Scientist: The target is ribosome-binding factor A from Chloroflexota, with this sequence: MYQRIDKINALLRQEISLIVAQEISDPRVSFTISVVNVETSRDLGLARVYVTDLGGAEHKMHAIEGLNSASNFIRRLLRKKINLKKIPALEFLDDNSIEEGALLSKKIDDLF

The starting design is a 66-residue minibinder: SEREKLLYLMIKAHRERHGKVESLKETDNGTLVVKFEDGLLYILKRPTKEDKETLRRIVRELQRQQ

This is the structural model for those sequences.
Amino acid sequence: MYQRIDKINALLRQEISLIVAQEISDPRVSFTISVVNVETSRDLGLARVYVTDLGGAEHKMHAIEGLNSASNFIRRLLRKKINLKKIPALEFLDDNSIEEGALLSKKIDDLF
Amino acid sequence: SEREKLLYLMIKAHRERHGKVESLKETDNGTLVVKFEDGLLYILKRPTKEDKETLRRIVRELQRQQ
Repeated sequence: MYQRIDKINALLRQEISLIVAQEISDPRVSFTISVVNVETSRDLGLARVYVTDLGGAEHKMHAIEGLNSASNFIRRLLRKKINLKKIPALEFLDDNSIEEGALLSKKIDDLF
Repeated sequence: SEREKLLYLMIKAHRERHGKVESLKETDNGTLVVKFEDGLLYILKRPTKEDKETLRRIVRELQRQQ
């Protein structure tokens, strides 16, 4: 049963990533994004979607807001693509675990 | 440039966690997508022409090293 949730998380990560790449036009969602992890509750009620973004701190906040404002749209597209009993509600969260640092964040801010 | 350096560092950081770079593709809307061995997608939205050339060069370089 653990393998089933892991498979659902991997499927959601892949399909959400494709939707973000292809279907999201909100200008707040810009520059670089990766969906690094998805954590779905066992009842399939909620999926926490962790994303990384190279924008500066303010830019990251706007990107997360843009993704969350699109969450119902993304969920609707997932229903068309995925054969699950229930498509979870989506909450997008910032994940800075891959490449964190004041210097890197400062360099991104200086570019924008 | 600093932008090129940041793109390189981020792709390398993703490779450390998600495995070898498998491919770089461009979607119909012009988005660039780098796929890693474990299936993770790194997405560059609204790339400039320079961004596209930079990312292609980075991916080609890293694939040669693998």

How does it sit?

Colleague: Its third strand pairs with the target strand at I33, with binder L41 and I43 against the target helix around S17. Its first helix reaches target F31, L54 and I98. All structures and binding changes here are computational predictions, not observations.

Scientist: The first round is L44S. That leucine rests on target T32.

Colleague: The mutation is predicted to destabilize the complex severely, leaving no reliable pose. Serine probably offers too little nonpolar surface to cover the target strand.

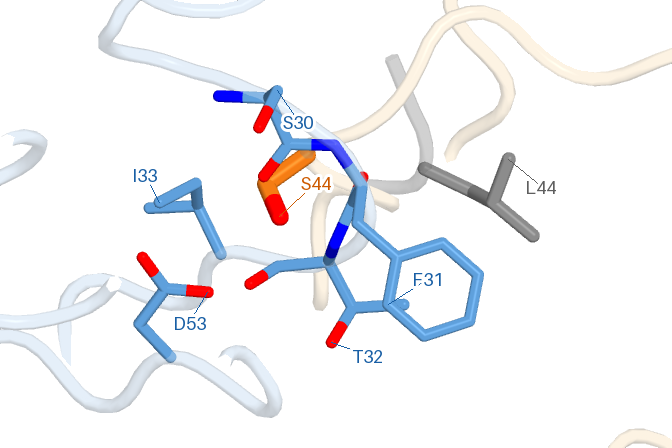
L44S overlaid on the baseline pose near target F31 and T32, with the old side chain gray, the new orange and target residues blue. These views use one predicted model apiece and draw its polar contacts as dashes; the description keeps to bonds found in a majority of the models.

Scientist: What about A13I/L40Q/L41F/R57K? L40 contacts target R13 and V36, and L41 target S17 and L18. A13 grazes target I98, while R57 has no steady partner.

Colleague: Predicted affinity decreases sharply, and the binder's placement becomes uncertain. Polar glutamine or bulky phenylalanine could disturb the strand's fit, but their effects cannot be separated.

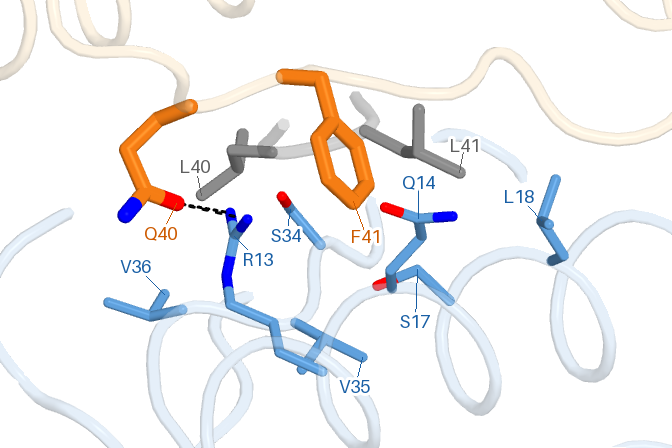
L41F and L40Q beside target R13, S17, L18 and V36.

Scientist: And L40R alone, replacing the leucine against target R13 and V36?

Colleague: That is expected to reduce affinity greatly, with no dependable pose. A positive charge probably sits badly between the target's arginine and nonpolar valine.

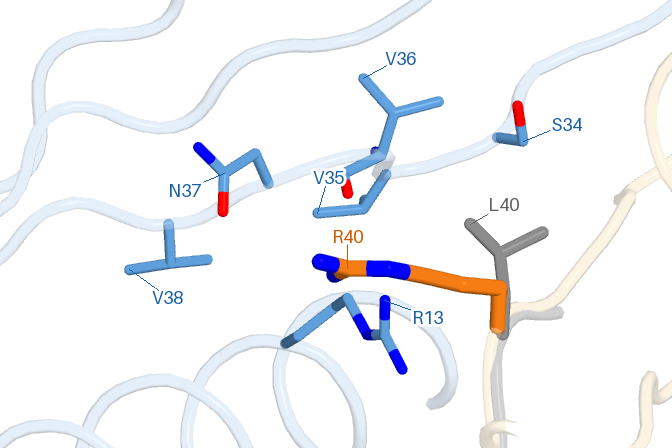
L40R overlaid on the baseline pose near target R13 and V36.

Scientist: Next is T31R. The threonine lies against target A21 and hydrogen-bonds to its backbone.

Colleague: It is predicted to be strongly deleterious, and no convincing arrangement emerges. Arginine may be too long for a spot so close to the target helix.

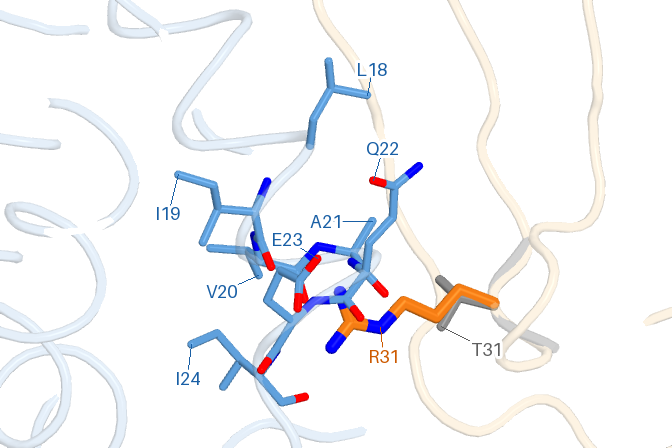
T31R overlaid on the baseline pose near target A21 and Q22.

Scientist: How about E2M/R3E/R17N/L40H? E2 has no steady partner. R3 touches target F31, R17 bonds to target S97 and touches I98, and L40 meets target R13 and V36.

Colleague: The set is predicted to diminish binding drastically. Without a trustworthy pose the cause is unclear, though a more polar residue again replaces L40.

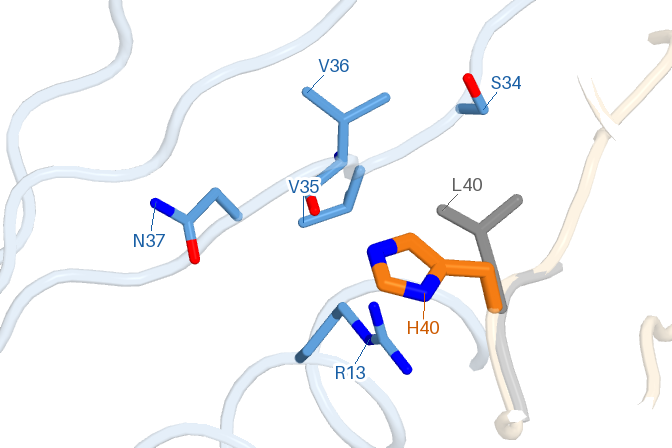
L40H overlaid on the baseline pose near target R13 and V36.

Scientist: Then L41M, where leucine leans on target S17 and L18?

Colleague: Predicted affinity increases, so M41 enters the baseline. It touches the same residues, and the contacts alone don't explain the gain. Flexible methionine may settle more comfortably against the helix.

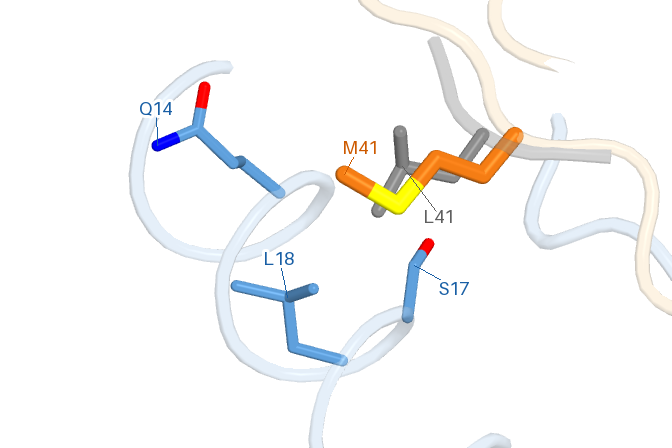
L41M against target Q14, S17 and L18.

Scientist: What does H14N do? The histidine hydrogen-bonds to target S34 and rests on I98.

Colleague: It is predicted to destabilize the complex substantially. Asparagine holds no steady contact, and binder R17 loses its bond to target S97. New contacts with target K107 and L111 don't compensate. Histidine's ring probably supplies reach and packing that asparagine lacks.

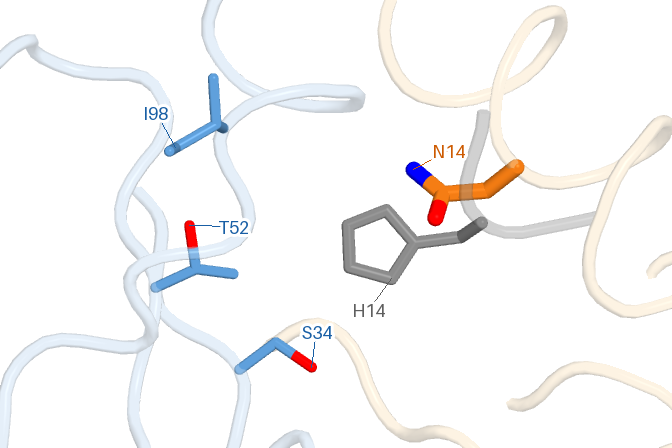
H14N near target S34, T52 and I98.

Scientist: And L40V, shortening the side chain on target R13 and V36?

Colleague: This is expected to reduce affinity, though less than the preceding mutation. Valine keeps target R13 but loses V36, and binder D38 loses its salt bridge to R13. Nonpolar character alone seems insufficient without leucine's reach.

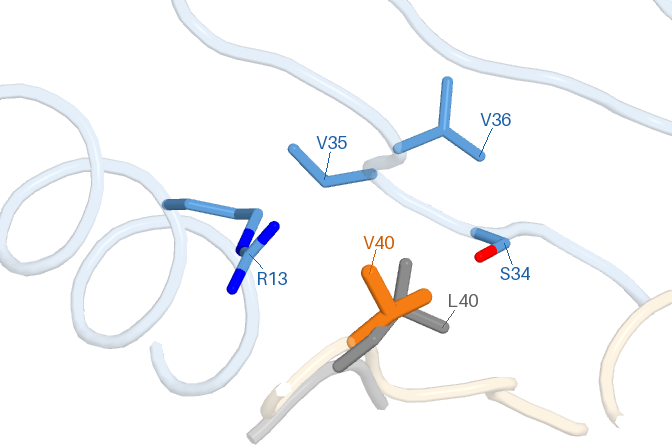
L40V beside target R13, S34 and V36.

Scientist: Now H18F/Y42Q/L44F/K45F. H18 brushes target R13 and I98, Y42 lies on target T32, and L44 on target F31 and T32. K45 bonds to the backbone of target V20, A21, I24 and F31.

Colleague: Together they are predicted to boost binding, and all four join the baseline. F18 packs against target V36 and I98, Q42 hydrogen-bonds to T32, and F44 covers F31 and T32. F45 keeps the backbone bond to target F31 and trades the others for packing on V20, V29 and I33. Better burial of nonpolar surface is plausible, but this round credits no single mutation.

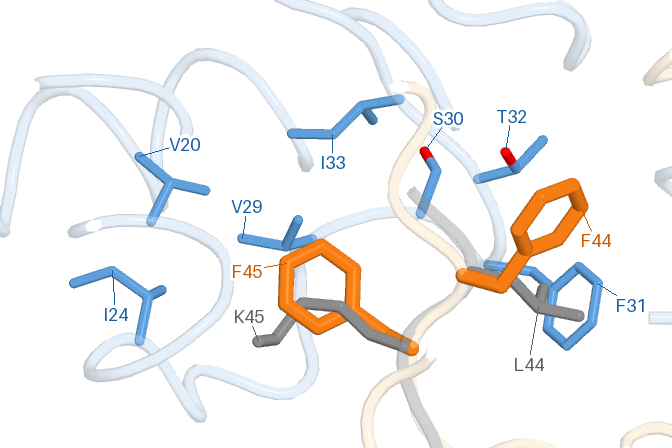
K45F and L44F among target V20, V29, F31, T32 and I33.

Scientist: What of L6Y/A13L/R17N/P47I? L6 nestles among target K107, I108, L111 and F112, and R17 bonds to target S97's backbone. A13 and P47 skim target I98 and F31, respectively.

Colleague: Predicted affinity falls steeply. Y6 moves to target F31 and N17 loses the bond, although L13 gains target I98 and A102. Giving up leucine's grip on the target's terminal helix may contribute.

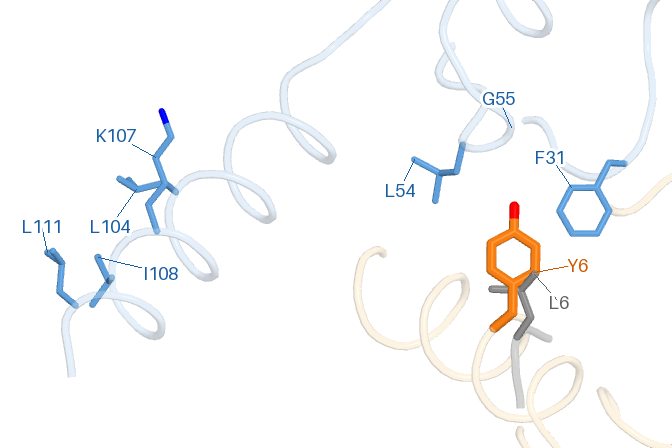
L6Y near target F31, K107, I108 and L111.

Scientist: Next, E2F/L9Y/N29E/L40F. E2 forms a salt bridge with target K107 and touches L111, while L40 sits on target S34 and V36. L9 grazes target L104, and N29 the region of target Q22.

Colleague: They are predicted to be highly deleterious. The pose shifts, F2 holds nothing steadily, and F40 lands on target S17, L18 and A21. Binder M10 leaves target F31 and T32. The larger ring at position 40 may help displace the strand.

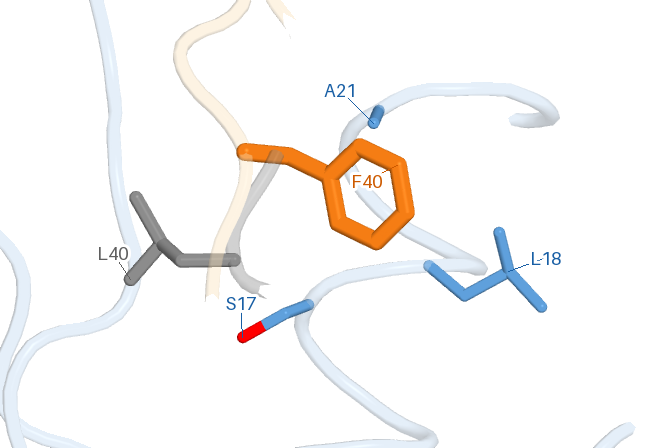
L40F near target S17, L18 and A21, with the old binder overlaid on the new pose.

Scientist: What if F44L restores leucine where phenylalanine covers target F31 and T32?

Colleague: A large decrease in affinity is predicted, with no reliable pose. Leucine served in earlier designs, so this baseline seems to depend on the ring, perhaps to fit its altered neighbours.

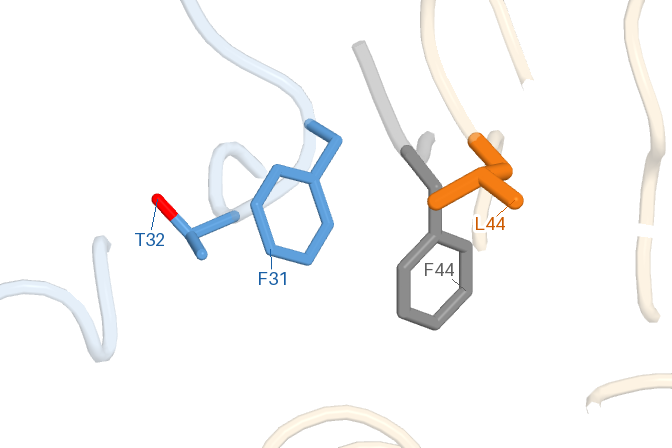
F44L beside target F31 and T32.

Scientist: And A13D/E16D/M41V/F45L? A13 brushes target I98, and E16 is near the like-charged target E100. M41 contacts target S17 and L18, and F45 target V20, V29 and I33.

Colleague: These are predicted to diminish binding greatly. Neither aspartate finds a steady partner, V41 packs only on target S17, and L45 only on target V29. The smaller side chains probably leave nonpolar surface uncovered.

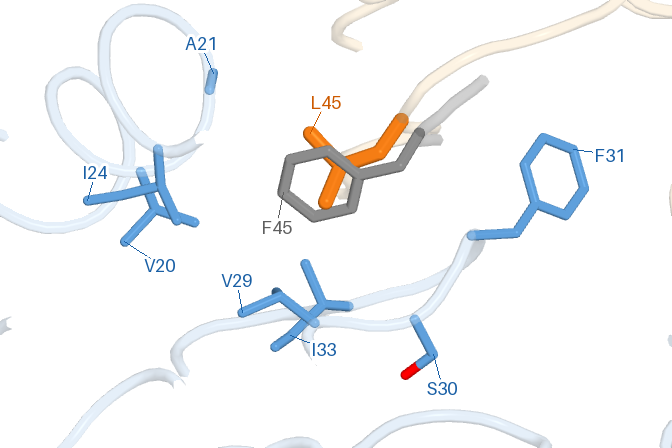
F45L near target V20, V29 and I33.

Scientist: How does E2K/M10L/M41Q/P47L fare? E2 pairs with target K107, and M10 spans target F31, T32, L54, I108 and F112. M41 rests on target S17 and L18, and P47 skims target F31.

Colleague: It is expected to reduce affinity markedly. The binder shifts, K2 loses the salt bridge, L10 retains only target T32 and L54, and Q41 hardly touches. L47 gains packing on target F31, but charge reversal and lost methionine contacts may outweigh that.

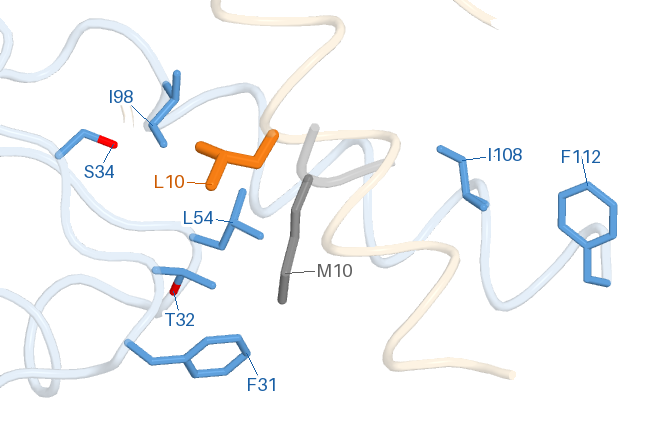
M10L among target F31, T32, L54, I108 and F112.

Scientist: Then E16H/T27H/M41N/F44Y. E16 neighbours target E100, and T27 touches target A21 and Q22. M41 lies on target S17 and L18, and F44 on target F31 and T32.

Colleague: The combination is predicted to destabilize the complex badly, and no credible pose remains. Polar groups at 41 and 44 might be costly to bury, but neither is isolated.

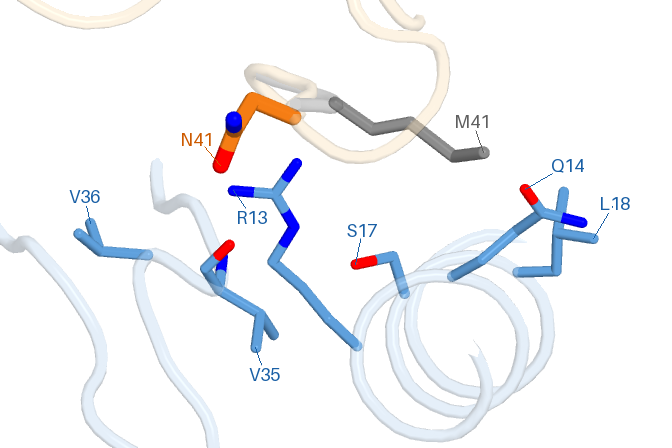
M41N overlaid on the baseline pose near target S17 and L18.

Scientist: What about R46I? The arginine hydrogen-bonds to target V29's backbone.

Colleague: Predicted affinity decreases. Isoleucine makes no steady contact, and its side chain cannot donate a hydrogen bond, which likely explains the loss.

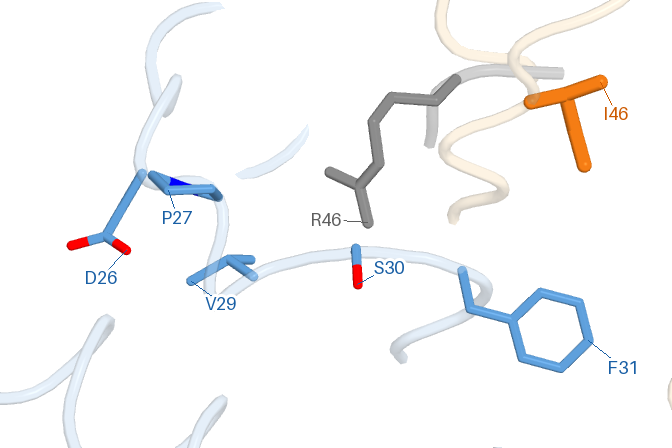
R46I near target D26, V29 and S30.

Scientist: And A13M/E16L/G39P/I43V? A13, E16 and G39 lie near target I98, E100 and R13, respectively. I43 packs against target S17, V20 and A21, and its backbone bonds to T32 and I33.

Colleague: They are predicted to be severely deleterious, with the placement unresolved. Proline could distort the pairing strand and valine could loosen its packing, though both ideas are conjecture.

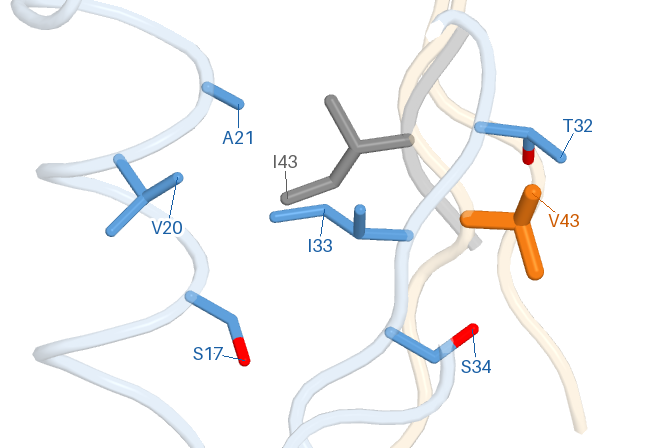
I43V overlaid on the baseline pose near target S17, V20, A21 and I33.

Scientist: Next is E2A/R3F/F45H/R46Y. E2 pairs with target K107, and R3 bonds to target L111's backbone and touches F112. F45 covers target V20, V29 and I33, and R46 bonds to V29.

Colleague: Expected affinity drops sharply. A2 loses contact, F3 turns to target F31, and Y46 loses the bond. H45 bonds to the backbone of target V20 and S30 but leaves I33. Those new bonds apparently cannot offset the combined losses.

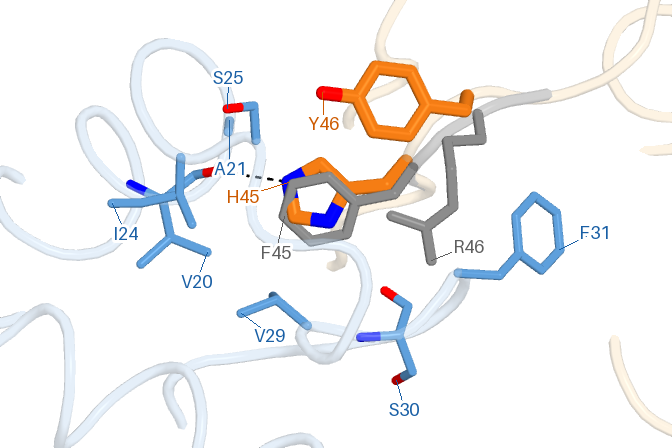
F45H and R46Y near target V20, S25, V29 and S30.

Scientist: What about D38W/G39E/M41Y/F44W? D38 forms a salt bridge with target R13, which G39 grazes. M41 meets target S17 and L18, and F44 target F31 and T32.

Colleague: The set is predicted to diminish binding heavily and yields no dependable pose. Crowding by large rings and loss of the salt bridge are both possible causes.

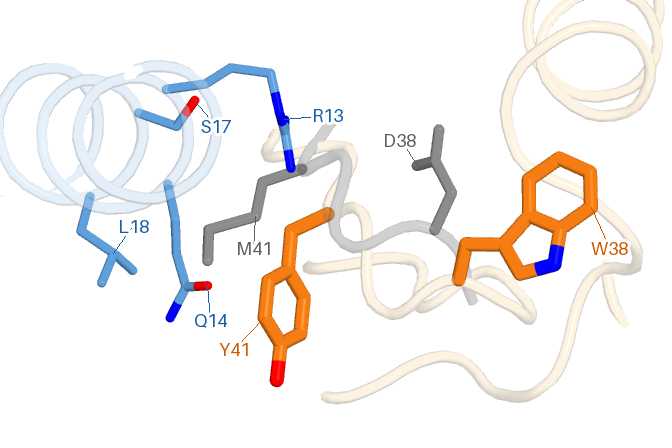
M41Y and D38W overlaid on the baseline pose near target R13, S17 and L18.

Scientist: Which design comes out best overall?

Colleague: The one carrying H18F/L41M/Y42Q/L44F/K45F. Its modelled interface is confident, and its predicted affinity is far above the start's.

Its sequence is: SEREKLLYLMIKAHRERFGKVESLKETDNGTLVVKFEDGLMQIFFRPTKEDKETLRRIVRELQRQQ

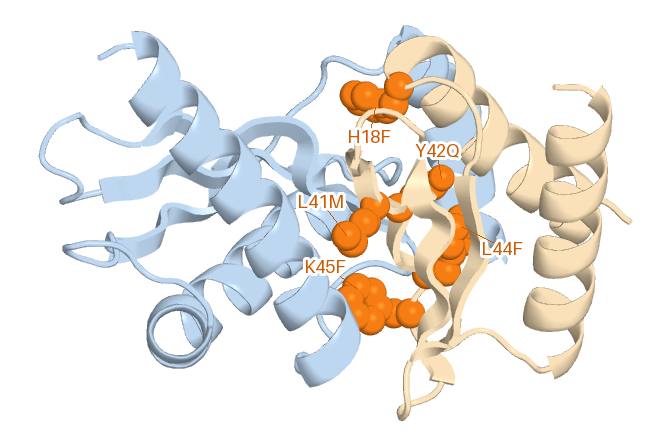
The final complex, with the target pale blue, the binder pale orange and side chains that differ from the start as orange spheres.

Scientist: So what does this target want from a binder?

Colleague: The predictions favor a strand paired with the target's F31 to I33 stretch and flanked by well-fitted nonpolar side chains. Single mutations support binder L40 by target V36, M41 on target S17 and L18, and F44 over target F31 and T32. They also support compact T31 against target A21, H14 bonding to target S34, and R46 bonding to target V29's backbone.

Contacts and grouped mutations suggest, less firmly, keeping nonpolar L6 and M10 against the target's terminal helix, F18 by target I98, and I43 and F45 around target V20. The same goes for Q42 bonding to target T32, and acidic E2 and D38 opposite target K107 and R13. The predictions disfavor positive charge at binder position 40, a long arginine at 31, smaller side chains at 14, 40 or 44, and a nonpolar replacement at 46.